The target is LYR motif-containing protein 9: MGLSANGLRDSITTGRQLYKYLLRACKCLPSGASQHYRHSIKQSFKQHINETNPERIKEIIERSLEDADWVLKKYK

The starting binder is an antibody Fv: VH: QVQLVQSGAEVKKPGASVKVSCKAFGYTFTDFYMHWVRQAPGQGLEWVGWIYPDSGETRYAQKFQGRVTMTRDTSISTAYMELSRLRSDDTAVYYCARELGFTVDDGGSWGQGTMVTVSS VL: DIQMTQSPSSVSASVGDRVTIACQASKYILFILNWYQQRPGKAPQLLIYKANNLASGVPSRFSGSGSGTDFTLTINSLQPEDFATYYCQQDSNGRLTFGGGTKLEIK

The site is helical. Light-chain CDR-L1 lies against target residues including Tyr37, Ile41, Ile60 and Arg63, while the heavy chain and CDR-L3 meet around target Trp70 and Lys74. Binder residues carry H: or L: for heavy or light and are numbered sequentially along each chain; target residues have no prefix. Every structure and binding outcome here is computed rather than measured.

Is the mutant with L:Y28W, L:I29Y and L:D91Y an improvement over the starting design?

Result: No, it is a predicted step backward. L:Tyr28 hydrogen-bonds to Ser44 and His48, L:Ile29 grazes the target, and L:Asp91 bonds to Trp70 and pairs with Lys74. The edits add bulk and remove a charge, but the mutant has no reliable pose and no single edit can be blamed.

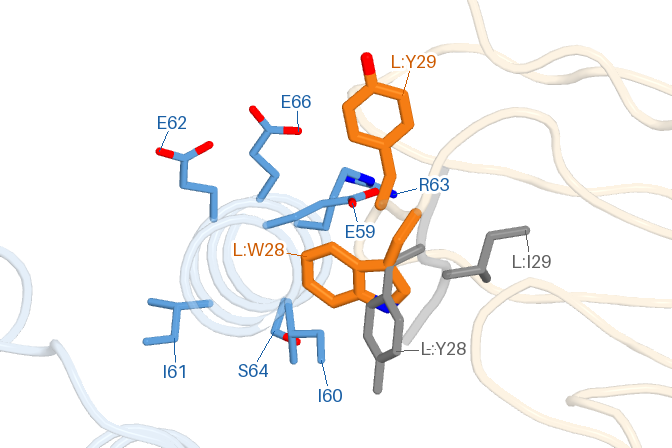
L:Y28W and L:I29Y overlaid on the earlier pose near Ile60 and Arg63, with old side chains gray, new ones orange and target residues blue. Each close-up shows one of several predicted models, with close polar atoms joined by dashes; only those that persist from model to model count as bonds in the text.

What is the expected effect of L:Y28V on binding?

Result: It is expected to diminish binding greatly. The tyrosine ring rests against His48, Ile60 and Arg63. Valine cannot be placed with confidence, but it probably lacks the reach to cover them, and it has no hydroxyl to offer Ser44.

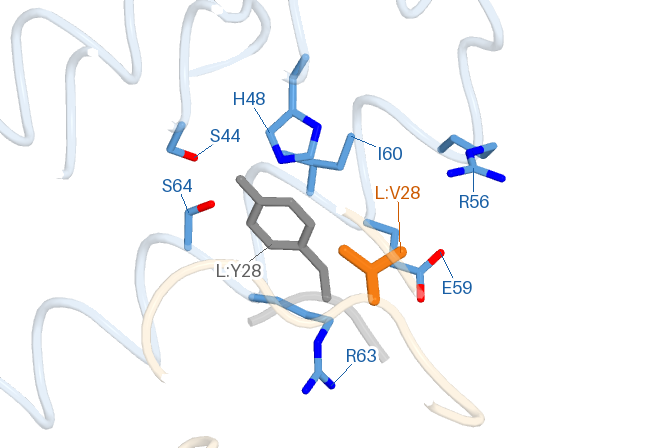
L:Y28V beside Ser44, His48, Ile60 and Arg63.

Could H:W50Y, L:F31Y and L:G94I give the binder a tighter hold?

Result: No, the predicted hold is far looser. H:Trp50 leans on Trp70, which L:Gly94 only brushes, and L:Phe31 nestles among Tyr37, Ile41, Ala68 and Val71. A hydroxyl may be unwelcome in that largely nonpolar pocket, though the pose is uncertain and the other edits could matter as much.

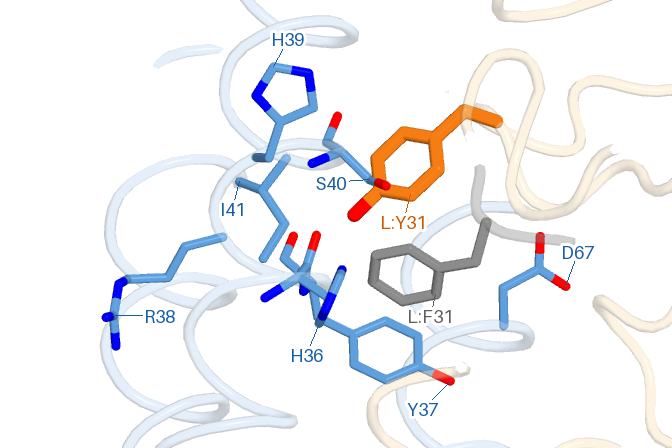
L:F31Y overlaid on the earlier pose near Tyr37, Ser40 and Ile41.

Does the mutant with H:W50L and L:Y28S improve on the starting design?

Result: No, it is a large step backward in the prediction, with no dependable pose. Smaller side chains replace the rings that cover Trp70 and the patch around Ile60, so lost packing at either place is a plausible cause.

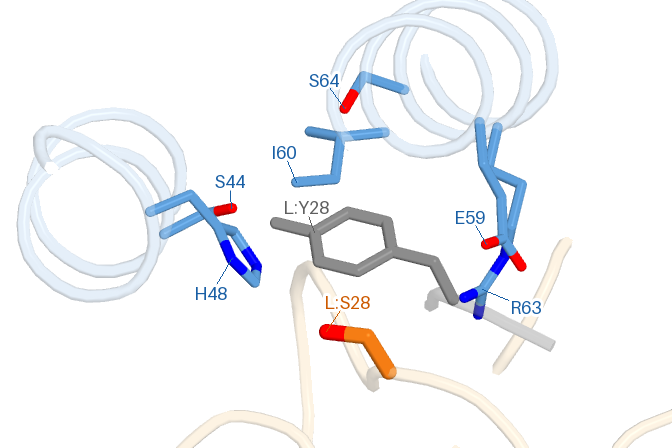
L:Y28S with Ser44, His48, Ile60 and Arg63.

How is L:K27Q expected to affect binding?

Result: It is expected to enhance binding, and the edit is carried forward. In CDR-L1, L:Lys27 hardly reaches Glu59 and Arg63, whereas glutamine settles against Arg63. Removing a positive charge beside the arginine probably allows the closer approach.

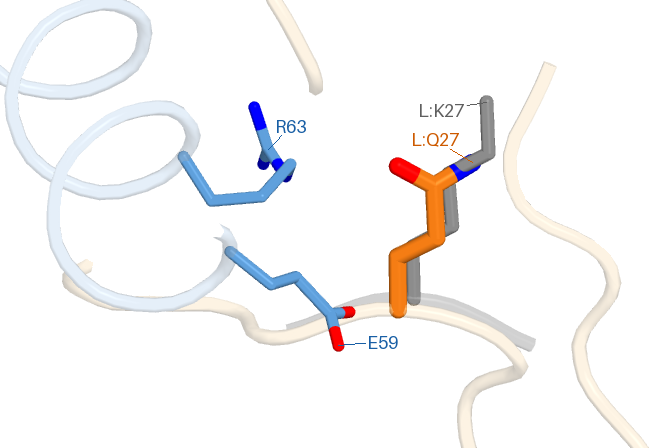
L:K27Q next to Glu59 and Arg63.

Could L:I29T, L:S92G and L:G94D tighten the hold of the best design so far?

Result: No, the modelled hold is much looser. Glycine removes the hydroxyl of L:Ser92, which hydrogen-bonds to Arg63. L:Ile29 and L:Gly94 have little target contact, so their replacements might act through loop shape. Without a trustworthy pose, the cause stays open.

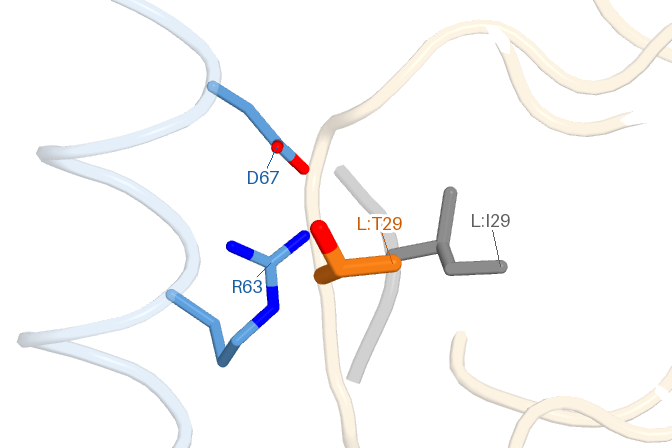
L:I29T overlaid on the earlier pose near Arg63 and Asp67.

Is the L:Y28N mutant an improvement over the best design so far?

Result: No, predicted binding falls steeply. In the best design so far, L:Tyr28 bonds to Ser44 and lies against Ile60 and Arg63. Asparagine can also form hydrogen bonds, yet yields no convincing pose, suggesting that polarity cannot replace the ring's reach and surface.

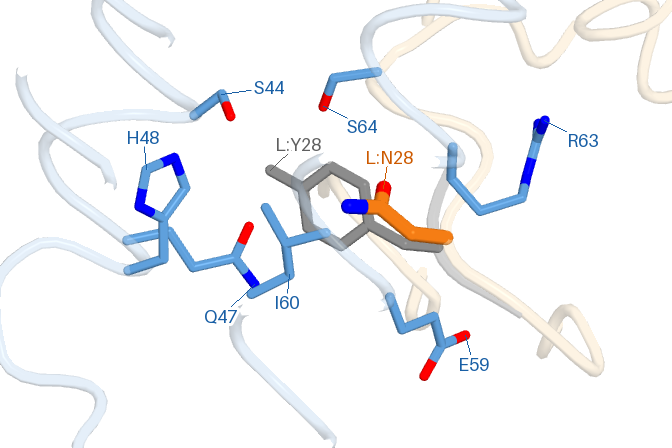
L:Y28N overlaid on the earlier pose near Ser44, Ile60 and Arg63.

What effect are H:W50P, H:E99R and L:Y49V expected to have?

Result: They are expected to diminish binding sharply. Proline removes the ring that meets Trp70, arginine puts a positive charge where H:Glu99 skirts Lys74, and valine shrinks a framework residue near His36. Lost packing and repulsion are both plausible, but the new arrangement is unresolved.

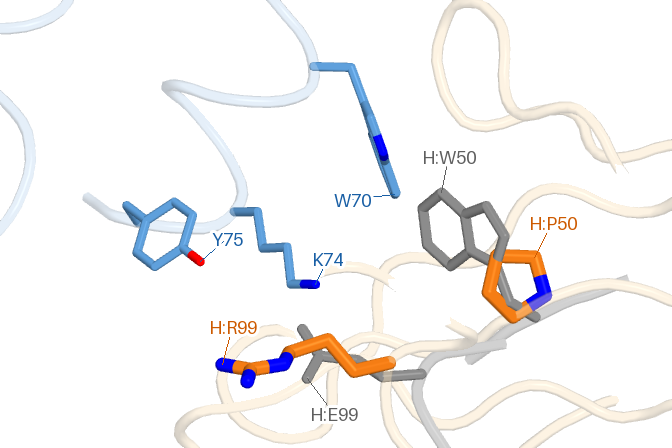
H:E99R and H:W50P with Trp70, Lys74 and Tyr75.

Could H:Y33F give a tighter hold on the target?

Result: No, a far looser hold is predicted. H:Tyr33, in CDR-H1, sits against Trp70 and Lys74. Phenylalanine lacks only the hydroxyl, yet the complex is no longer modelled confidently. That group seems to matter, although the contacts do not show why.

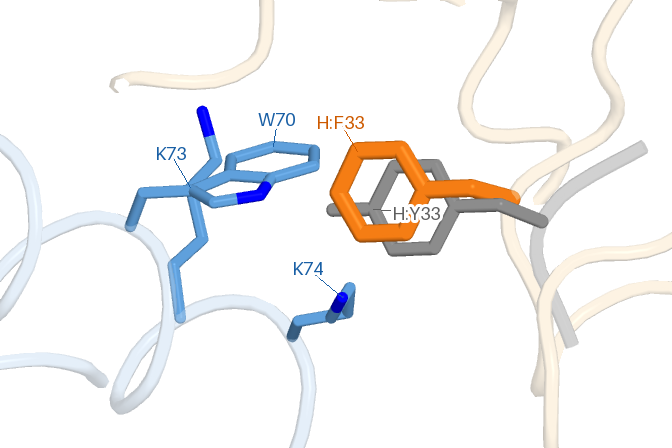
H:Y33F beside Trp70, Lys73 and Lys74.

Does combining H:W50Y with L:Y28T improve on the best design so far?

Result: No, it is a large predicted setback. Tyrosine offers Trp70 a smaller ring, and threonine keeps a hydroxyl at L:28 but is probably too short to span Ser44 and Ile60. No firm pose emerges, and the two effects cannot be separated.

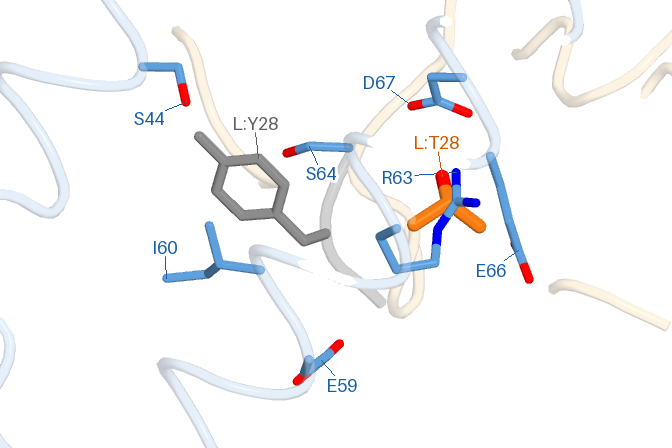
L:Y28T overlaid on the earlier pose near Ser44, Ile60 and Arg63.

What should be expected from L:Y28I, L:F31Y and L:Y49L?

Result: Binding is expected to be much weaker. Both aromatic contacts of CDR-L1 change, along with the framework tyrosine bordering His36. The mutant's placement is uncertain, but the single edits at L:28 suggest that losing that ring could be enough.

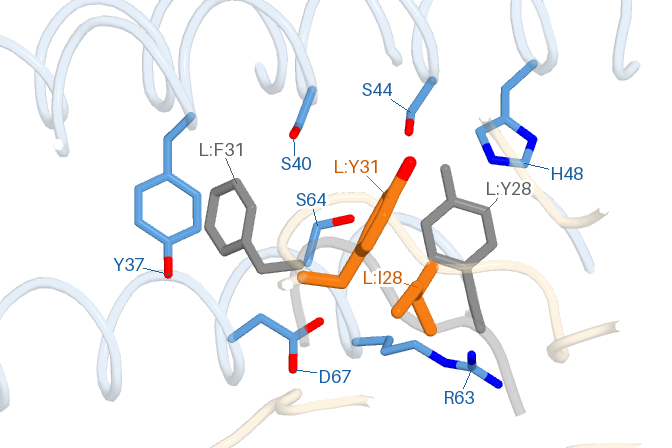
L:F31Y and L:Y28I with Tyr37, Ser40, His48 and Arg63.

Could H:E99D and H:G101D strengthen the binder's hold?

Result: Yes, a tighter hold is predicted, and both CDR-H3 edits are kept. H:Asp99 forms a salt bridge with Lys74, which the longer glutamate only grazes in the preceding design. H:Asp101 hydrogen-bonds to Tyr75, where glycine has no steady contact. Short acids appear to suit this corner, though neither is tested alone.

Elsewhere, L:Lys50 trades packing on Tyr37 for a bond to Ser40, and L:Ser92 gains a bond to Asp67. H:Arg59 no longer crowds the like-charged Lys73, and H:Phe102 eases off Tyr75.

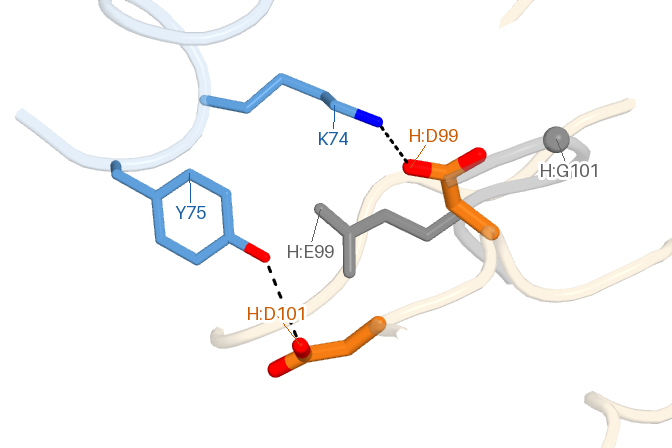
H:E99D and H:G101D beside Lys74 and Tyr75.

Is the mutant with L:D91E and L:S92G better than the best design so far?

Result: No, it is predicted to be on par, and is not kept. Glutamate preserves the Trp70 contacts and adds a salt bridge to Lys74, while glycine gives up serine's bonds to Arg63 and Asp67. L:Lys50 also returns to Tyr37. The gains and losses may cancel.

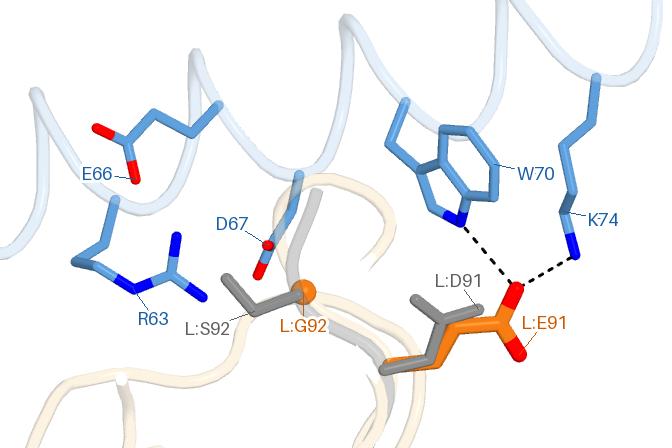
L:D91E and L:S92G with Arg63, Asp67, Trp70 and Lys74.

What is the expected effect of L:Q27N, L:L30N and L:S92D?

Result: They are expected to diminish binding greatly. L:Gln27 rests on Arg63, and L:Leu30 fits against Leu22, Ser64 and Asp67. Asparagine shortens the first and makes the second polar, while aspartate at L:92 could repel serine's partner Asp67. With no reliable pose, each remains only a possible cause.

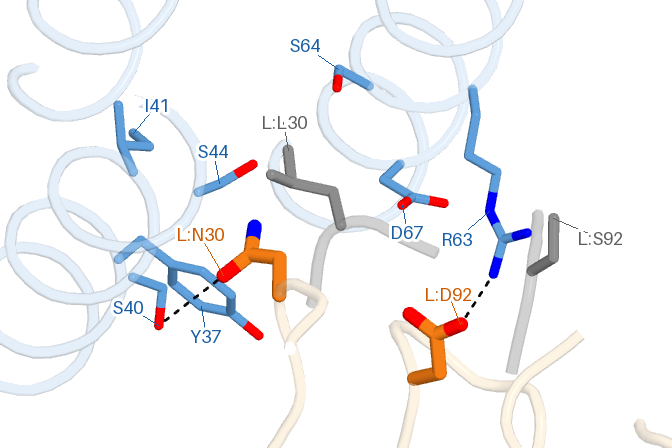
L:L30N and L:S92D near Arg63, Ser64 and Asp67.

Could H:F102P, L:K50E and L:D91V give the binder a tighter hold?

Result: Yes, the modelled hold is tighter, and all three are kept. H:Pro102 presses against His36 and Tyr37, which phenylalanine only skims. In CDR-L2, L:Glu50 hydrogen-bonds to the same pair, replacing lysine's bonds to Ser40 and the His36 backbone. L:Val91 stays against Trp70 without aspartate's hydrogen bond.

The H:Leu100 backbone gains a bond to Lys74, while L:Tyr28 loses its bond to Ser44 and L:Ser92 loses those to Arg63 and Asp67. A closer fit around His36 and Tyr37 may outweigh these losses, but the credit belongs to the set.

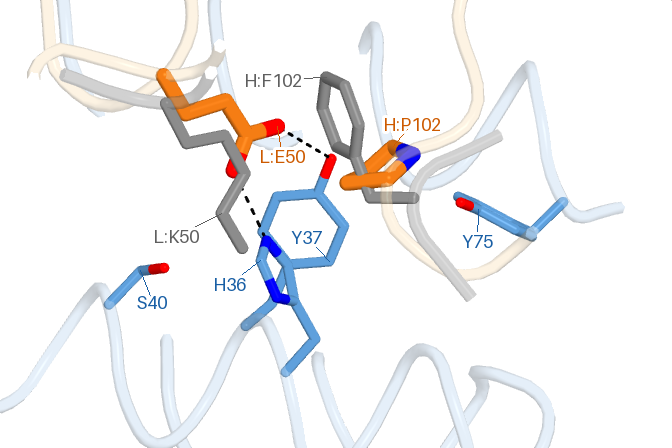
L:K50E and H:F102P with His36, Tyr37, Ser40 and Tyr75.

The best design overall carries L:K27Q, L:K50E, L:D91V, H:E99D, H:G101D and H:F102P, and is predicted to bind far better than the start: VH: QVQLVQSGAEVKKPGASVKVSCKAFGYTFTDFYMHWVRQAPGQGLEWVGWIYPDSGETRYAQKFQGRVTMTRDTSISTAYMELSRLRSDDTAVYYCARDLDPTVDDGGSWGQGTMVTVSS VL: DIQMTQSPSSVSASVGDRVTIACQASQYILFILNWYQQRPGKAPQLLIYEANNLASGVPSRFSGSGSGTDFTLTINSLQPEDFATYYCQQVSNGRLTFGGGTKLEIK

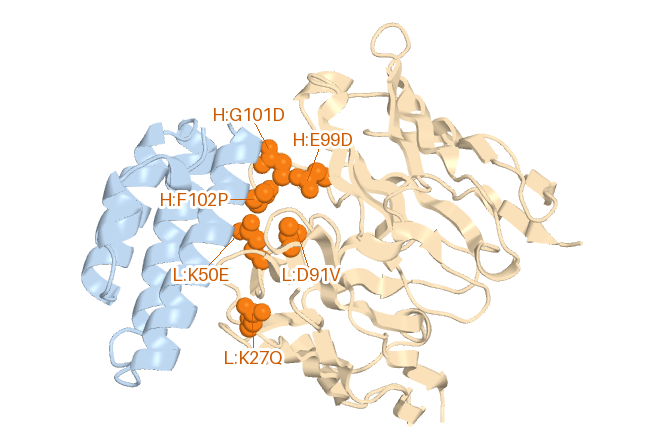
The final complex, with the target pale blue, the binder pale orange and side chains that differ from the start as orange spheres.

What does this target want from a binder?

The predictions favor an aromatic and nonpolar core: L:Tyr28 across His48, Ile60 and Arg63, L:Leu30 against Ser64 and Asp67, L:Phe31 among Tyr37, Ile41 and Val71, and H:Tyr33 and H:Trp50 on Trp70. Around it they favor acids, with H:Glu57 at Lys73, H:Asp99 at Lys74, H:Asp101 at Tyr75 and L:Glu50 at His36 and Tyr37. Compact H:Pro102 fits beside that last pair, and neutral L:Gln27 suits Arg63. Position L:91 appears flexible, accommodating aspartate, glutamate or valine in the combinations tried.

The clearest things to avoid are a small side chain at L:28, loss of the H:Tyr33 hydroxyl and lysine at L:27. Replacing H:Trp50, making L:30 or L:31 more polar, or putting arginine near Lys74 also looks unfavorable, though that evidence comes only from combined edits.